# A nanobody against a bacterial DUF3024 protein, step by step

Our target was a DUF3024 domain-containing protein from bacteria: MPLPELVRALVEKKVVSFYDRRVPPHIRDKVRLAHKVRGKSVTIFEERAPWRAELTDWTSLSVAQMRYDDKTGKWTLYCADRNGRWHEYPELKPTKNIDELLDEIDKDPTKIFWG

Here is the starting nanobody, numbered sequentially like the target: EVQLVESGGGLVQAGGSLRLSCAASGFSVGMSSMGWYRQAPGKQRVVVASIYKQGETEYPDSVKGRFTISRDNAKNTVYLQMNSLKPEDTAVYYCAKTELGGYLPIHWGQGTQVTVSS

Co-folded model of the target and the binder:
């Protein structure tokens, strides 16, 4: 089952606002943040414009994933291991408040999202 | 707390070599983007080497082929090997932790002076 339409609209608005706050305008031609929605999951990526002659496309690195539980109305934060597998982020309990997930990603107290 | 401590600077004759070290604490260099920057007197601080989270490196044309950035994840240390040094390489060299594809330096070391005499 996909995200409910109103939930998707809200989360996408909040992640776009998060991108605008995090990426200074003067580097946006070289790096950006983006997301993909698949089912009830929203994955945030860091994308980099081609920086070498042999590259033709933007490259992508997974940052974080947020998963929605439609039974509880709560979002759970996930982080990637070095093999690209998603694991529940243990330092934030599931919450209805998307801003709590985005704040945790931004502050990154464990250094798991941005290194 | 993130800390970066550069060492290995000094006086060297043109054509010589130096290896700079950047000891990091408070994060893992192997999971971060890092860079070396330099600032000549009266000039802006500019990047001279980058190493990205996945290990790719990048250099401006002015130092390409002469400078090499590397890291030792076990020692949590980043290096800059500088060969075929020229007087115009004279500067304070800074190690930086970067984000956003290497384009946003967020933490700086105190710097180490490199002086290349003719």
């Amino acid at each position: 089952m996909p995200l409910p339409e109103l939930v998707r609209a809200l989360v996408e608005k909040k992640v776009v606002s998060f991108y605008d706050r995090r990426v200074p305008p003067h580097i946006r031609d070289k790096v950006r943040l983006a997301h993909k929605v698949r089912g009830k999951s929203v994955t945030i990526f860091e994308e980099r414009a081609p920086w070498r002659a042999e590259l033709t496309d933007w490259t992508s690195l997974s940052v974080a994933q947020m998963r929605y539980d439609d039974k509880t109305g709560k979002w759970t934060l996930y982080c990637a291991d070095r093999n690209g597998r998603w694991h529940e982020y243990p330092e934030l309990k599931p919450t209805k408040n998307i801003d709590e997930l985005l704040d945790e990603i931004d502050k990154d107290p464990t250094k798991i999202f941005w290194g | 707390e993130v800390q970066l401590v550069e060492s290995g600077g000094g006086l060297v004759q043109a054509g010589g070599s130096l290896r700079l070290s950047c000891a990091a604490s408070g994060f893992s260099v192997g999971m971060s983007s890092m860079g070396w920057y330099r600032q000549a007197p009266g000039k802006q601080r500019v990047v001279v080497a980058s190493i990205y989270k996945q290990g790719e490196t990048e250099y401006p044309d002015s130092v390409k082929g002469r400078f090499t950035i590397s890291r030792d994840n076990a020692k949590n240390t980043v290096y800059l090997q500088m060969n075929s040094l020229k007087p115009e390489d004279t500067a304070v060299y800074y190690c930086a932790k970067t984000e956003l594809g290497g384009y946003l330096p967020i933490h700086w070391g105190q710097g180490t002076q490199v002086t290349v005499s003719s």

All structures and outcomes here came from computation, and none was measured.

## Step 1: L100D

Let's begin in the binder's CDR3, where aspartate replaced Leu100, a residue nestled against the target's Val23, Ile27 and Val31. The mutation was predicted to be strongly deleterious, so the starting design remained the running best. No reliable bound arrangement emerged, probably because burying a charge among hydrophobic side chains is costly.

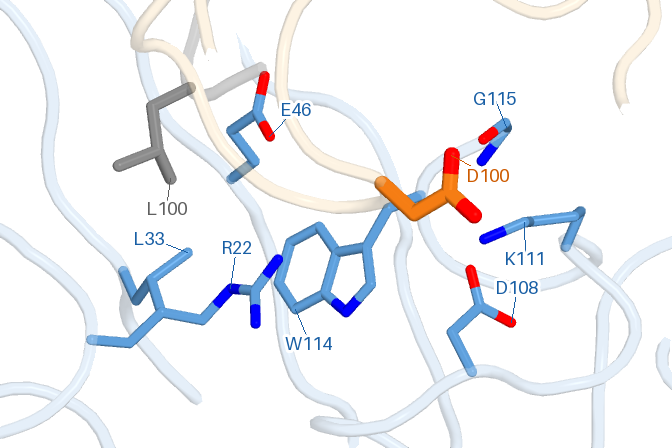
L100D is laid onto the earlier pose, with the old side chain gray, the new one orange, and target residues including Arg22, Leu33 and Glu46 blue. The close-ups each come from a single predicted structure, whose polar contacts are dashed; the text counts only contacts that most of the models share.

## Step 2: E99R/Y103W

In the same loop, Glu99 formed a salt bridge with target Arg22, while Tyr103 touched target Ile27, Lys30, Val31 and Arg48, also hydrogen-bonding to that arginine. With arginine and tryptophan in their places, the modelled interaction got much weaker. The binder's placement became uncertain. Repulsion from Arg22 was plausible, but this pair could not separate it from the effect of the larger ring.

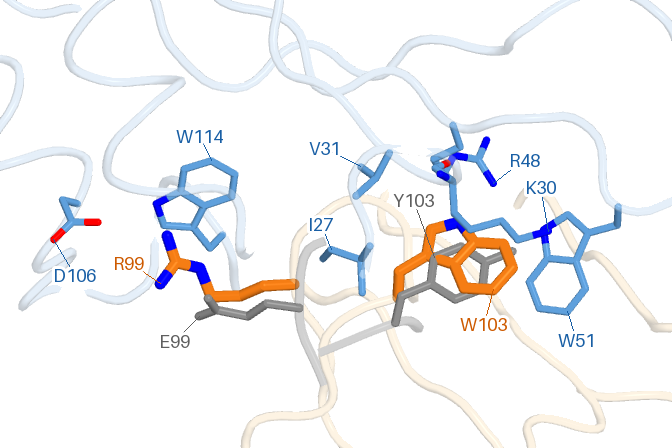
E99R/Y103W appears with target residues including Ile27, Lys30, Val31 and Arg48.

## Step 3: Y52E/E58Q

Now to CDR2. Binder Tyr52 leaned on and hydrogen-bonded to target Arg48, and binder Glu58 made a salt bridge with that arginine while touching target Trp51. Changing them to glutamate and glutamine was heavily disfavored by the calculation, which found no convincing complex. An acid at position 52 apparently could not replace both the ring and the original charge pair.

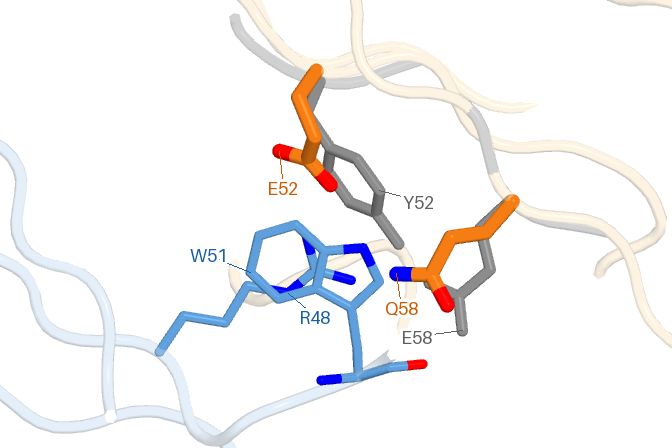
Y52E/E58Q is overlaid on the earlier pose beside target Arg48 and Trp51.

## Step 4: E56R/E99R

Here two binder glutamates became arginines: Glu56, which rested on target Trp51, and Glu99, the partner of target Arg22. The result was a far poorer predicted binder, with no dependable pose. Either charge reversal could have been responsible.

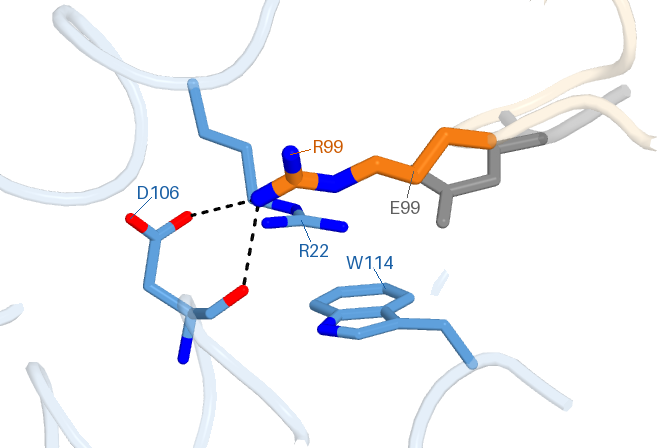
E99R is shown with target Arg22, Asp106 and Trp114.

## Step 5: E56L

What about leucine alone at position 56, where the binder's glutamate lay against target Trp51? The modelled interaction got much weaker, and the complex could not be placed with confidence. Leucine often suits an aromatic neighbor, so the contacts did not explain this result.

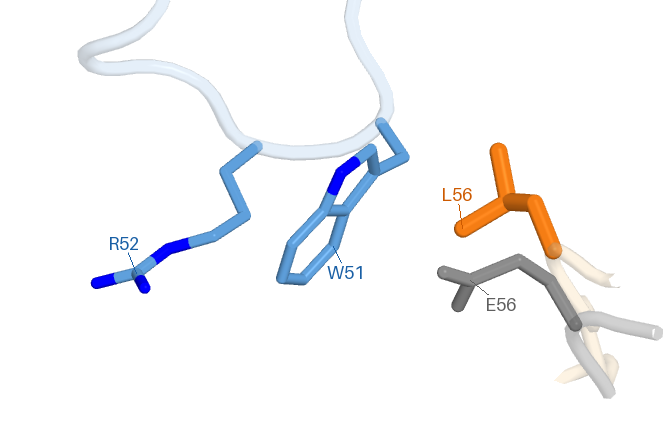
E56L is drawn beside target Trp51 and Arg52.

## Step 6: Y52N/K53A

This step shortened two binder side chains, turning Tyr52, on target Arg48, into asparagine and Lys53, on target Leu61, into alanine. It was predicted to be highly deleterious. No clear binding mode remained, perhaps because the smaller residues could not reach their partners.

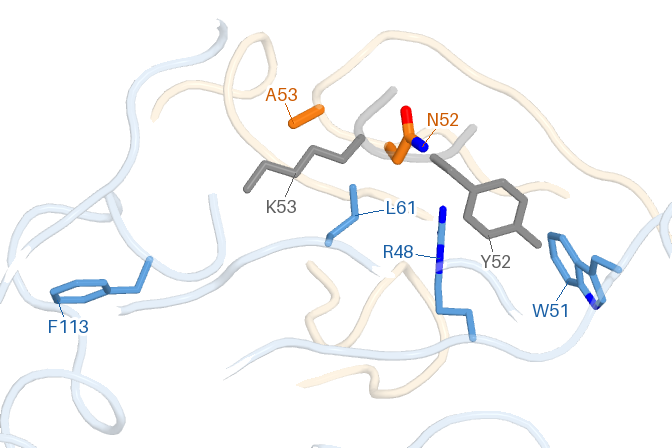
Y52N/K53A appears with target Arg48, Trp51, Leu61 and Phe113.

## Step 7: Q54Y/E56R

Tyrosine replaced binder Gln54, which touched target Leu61, and arginine replaced binder Glu56, next to target Trp51. The calculation strongly disfavored the pair and left its position unresolved. E56R was a suspect, having also featured in step 4, but neither step isolated it.

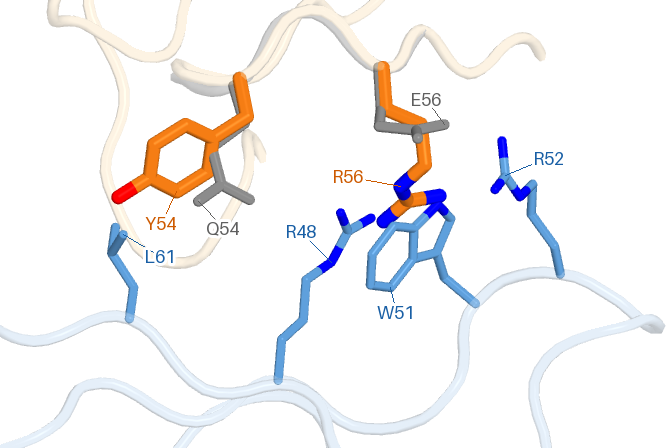
Q54Y/E56R is superimposed on the earlier pose with target Arg48, Trp51, Arg52 and Leu61.

## Step 8: S32K/E56R

The same arginine beside target Trp51 now came with lysine at CDR1 Ser32, which had only grazed target Gly115. This was a much poorer predicted binder, without a trustworthy pose. Suspicion of E56R grew, although the long lysine might also have crowded the end of the target chain.

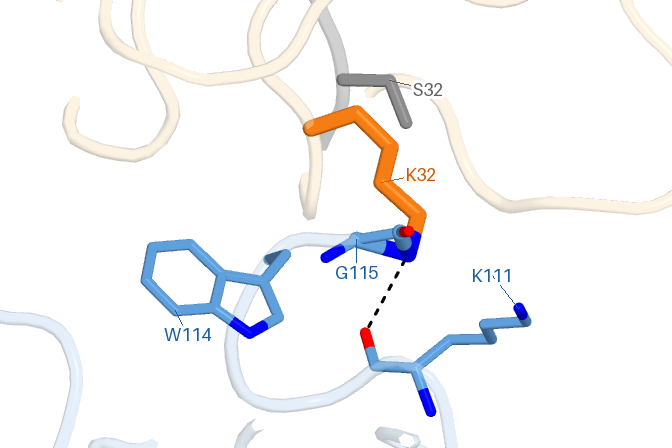
S32K is shown with target Lys111, Trp114 and Gly115.

## Step 9: Q54Y/E56L

Next, tyrosine and leucine replaced binder Gln54 and Glu56, the neighbors of target Leu61 and Trp51. The combination was predicted to be severely deleterious, and no reliable complex formed in the model. E56L had done that alone, so we learned only that the tyrosine did not rescue it.

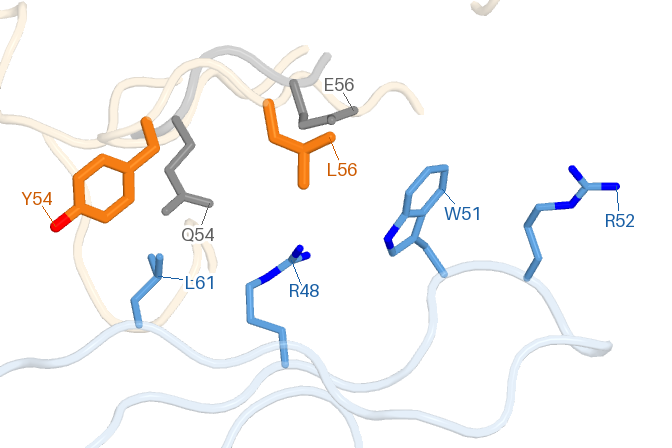
Q54Y/E56L is drawn with target Arg48, Trp51, Arg52 and Leu61.

## Step 10: Y103W

This time tryptophan alone replaced binder Tyr103, amid target Ile27, Lys30, Val31 and Arg48. The modelled interaction became far weaker, leaving the starting design still the running best. The pose was uncertain, but the bulkier ring may have fitted poorly. Notice that this mutation would have sufficed to account for step 2.

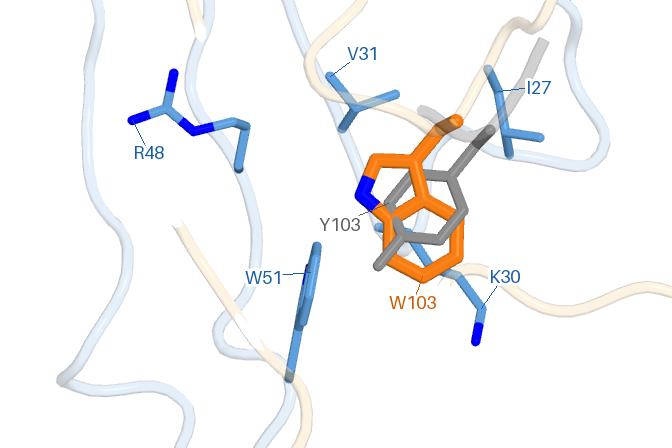
Y103W appears among target Ile27, Lys30, Val31, Arg48 and Trp51.

## Step 11: P105V/I106T

Further along CDR3, Pro105 and Ile106 became valine and threonine. Neither had kept a consistent contact with the target. The pair was predicted to be beneficial and was carried into the running best.

The new residues made no lasting contacts either. Elsewhere, binder Phe27, Ser32 and Tyr52 settled against target Lys111, Gly115 and Trp51, respectively, while binder Tyr103 lost its hydrogen bond to target Arg48. The benefit was presumably indirect, perhaps through a change in loop shape, and neither mutation could be credited alone.

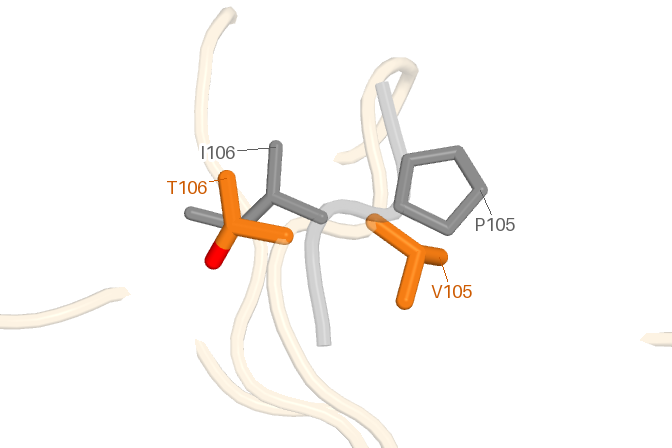
P105V/I106T is shown with no target residue near enough to draw.

## Step 12: F27L/G101D

On that background, leucine replaced binder Phe27, which lay on target Lys111. Aspartate replaced binder Gly101, whose backbone hydrogen-bonded to target Glu46 and Arg48. The calculation sharply disfavored this variant and offered no firm pose. An acid so near Glu46 could have brought both crowding and repulsion, though losing the aromatic ring may also have mattered.

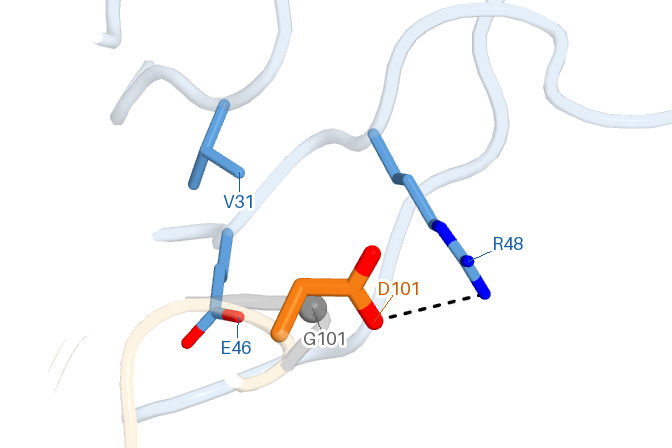
G101D is drawn with target Val31, Glu46 and Arg48.

## Step 13: G30R/Q54N

Gly30 in CDR1, which had no regular target partner, became arginine, and binder Gln54, on target Leu61, shrank to asparagine. This made a far poorer predicted binder than the running best.

The new Arg30 sat near target Arg82, Asn54 held no stable contact, and binder Tyr52 and Glu56 both came away from target Trp51. Charge repulsion and lost packing were both plausible causes.

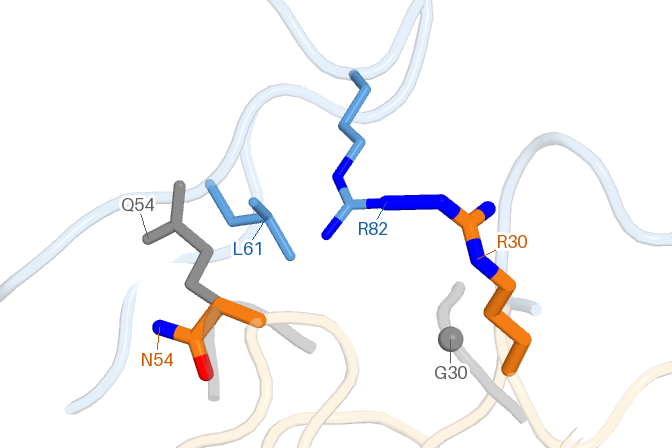
G30R/Q54N appears with target Leu61 and Arg82.

## Step 14: Q54W/L100Y

Tryptophan now replaced binder Gln54, beside target Leu61, and tyrosine replaced binder Leu100, which at this point touched target Ile27 and Val31. The modelled interaction got stronger, and both mutations joined the running best.

The binder shifted on the target. Trp54 lay against target Asp81, Arg82 and Ile112. Tyr100 kept the leucine's contacts, added target Arg22, Glu46 and Trp114, and hydrogen-bonded to Arg22. Binder Lys53 reached target Gly115 and hydrogen-bonded to the backbone of target Ile112.

There were costs. Binder Phe27 and Ser32 lost their packing, Tyr52 lost its hydrogen bond to target Arg48, and binder Lys97 ended up near the like-charged target Lys111. Broader aromatic packing probably outweighed these, though each ring's share was unknown.

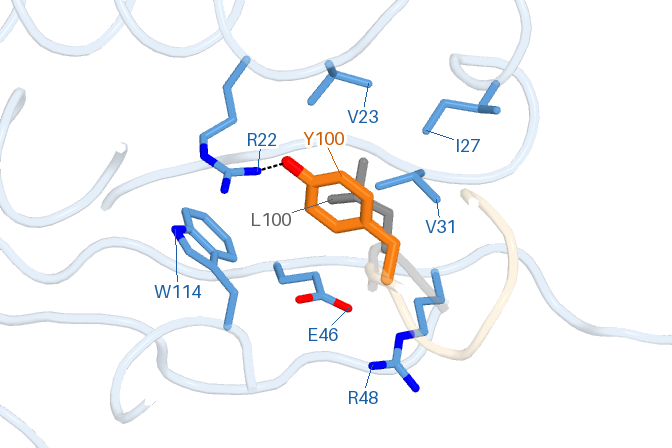
L100Y is shown with target residues including Arg22, Ile27, Val31, Glu46 and Trp114.

## Step 15: K97D

Binder Lys97 had originally hydrogen-bonded to the backbone of target Gly115 and now sat close to target Lys111. Changing it to aspartate was favored by the calculation, and this variant became the running best.

Asp97 formed a salt bridge with Lys111. Binder Ser33 also gained contact with target Gly115, while Lys53 lost a hydrogen bond to the backbone of target Phe113 and Tyr103 left target Arg48. Here a single mutation earned the credit, most likely by turning repulsion into attraction.

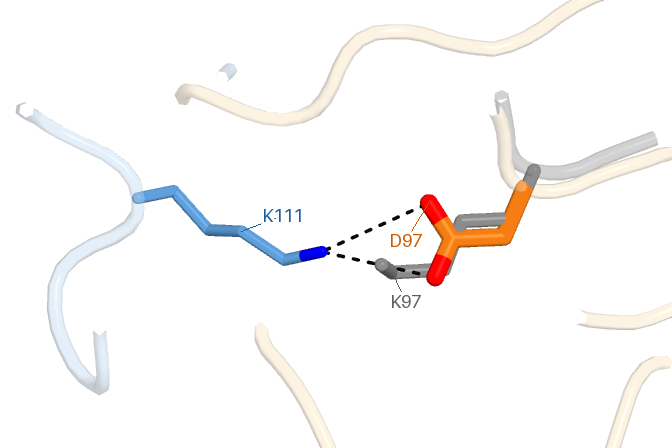
K97D is drawn beside target Lys111.

## Step 16: S32N/W54Y

Asparagine replaced binder Ser32, which brushed target Lys111 and Gly115. Tyrosine replaced binder Trp54, which covered target Asp81, Arg82 and Ile112 and hydrogen-bonded through its backbone to Arg82. The pair was predicted to be strongly deleterious and was not kept.

Tyr54 touched only Arg82. Asn32 hydrogen-bonded to Lys111, but binder Asp97 lost its salt bridge there. Binder Ser33 and Lys53 gained hydrogen bonds to the target backbone while losing packing. The added bonds apparently could not make up for the lost surface contact and charge pair.

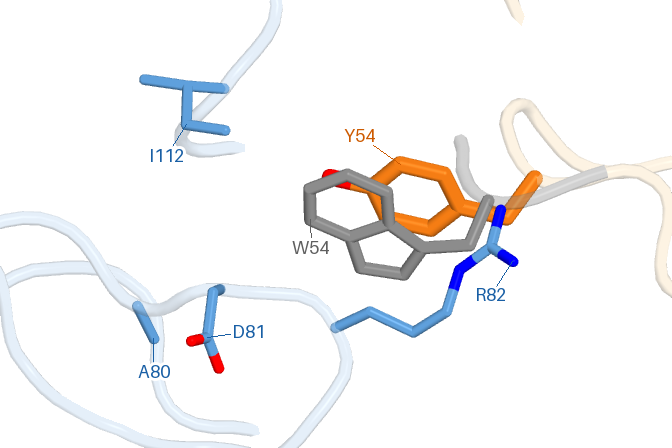
W54Y appears with target Ala80, Asp81, Arg82 and Ile112.

## Step 17: Y100Q/G101I

Glutamine replaced binder Tyr100, which hydrogen-bonded to target Arg22 and lay against target Ile27, Val31, Glu46 and Trp114. Isoleucine replaced binder Gly101, by then only lightly touching target Glu46 and Arg48. The modelled interaction got far weaker, and the running best stood. No credible pose emerged, possibly because the ring was gone, because a branched side chain did not fit in glycine's place, or both.

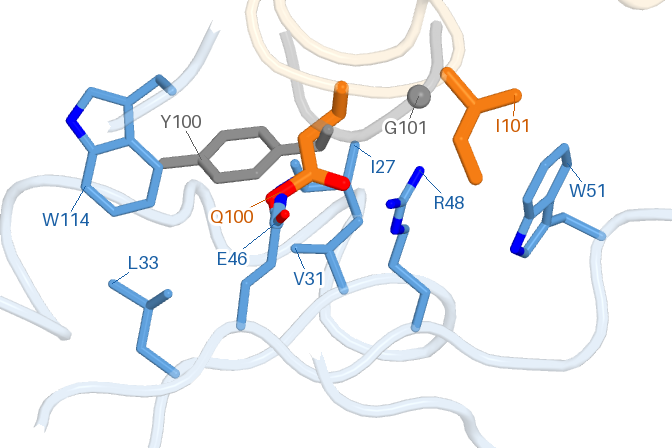
Y100Q/G101I is shown with target residues including Ile27, Val31, Glu46, Arg48 and Trp114.

## The overall best: Q54W/K97D/L100Y/P105V/I106T

The design from step 15 was a far better predicted binder than the start, with a confidently modelled interface. Here is its sequence: EVQLVESGGGLVQAGGSLRLSCAASGFSVGMSSMGWYRQAPGKQRVVVASIYKWGETEYPDSVKGRFTISRDNAKNTVYLQMNSLKPEDTAVYYCADTEYGGYLVTHWGQGTQVTVSS

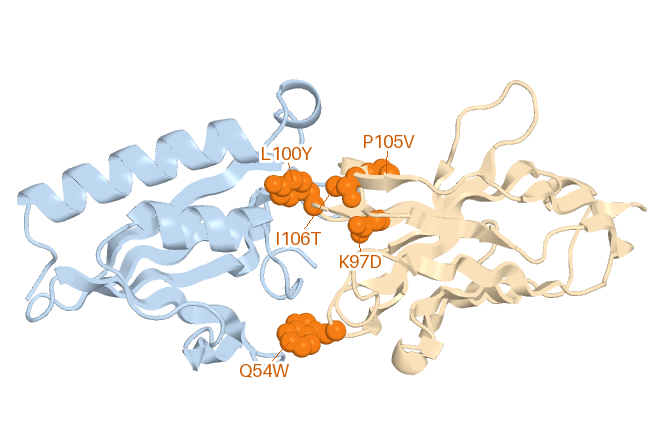
The whole final complex shows the target in pale blue, the binder in pale orange, and side chains that differ from the start as orange spheres.

So what did this target want? The predictions favored an aromatic residue at binder position 100, where tyrosine covered target Ile27, Val31 and Trp114 and hydrogen-bonded to Arg22, together with tryptophan at 54 against target Asp81, Arg82 and Ile112. They favored acids at 97 and 99, facing target Lys111 and Arg22, and tyrosine at 103 against target Lys30 and Val31.

Around that core, binder Phe27, Met31, Ser33 and Lys53 held the target's tail at Lys111, Ile112 and Gly115, and binder Leu104 touched target Pro24. Valine and threonine at 105 and 106 were favored as a pair, despite making no consistent contact.

As for what to avoid, the predictions disfavored L100D, Y103W and E56L individually in the starting design. With less certainty, since these came in pairs, they disfavored arginine at 30, 56 or 99, replacing Tyr52, smaller residues in place of Trp54, and adding a side chain at Gly101. Overall, they favored broad aromatic packing, with acids placed opposite the target's positive charges.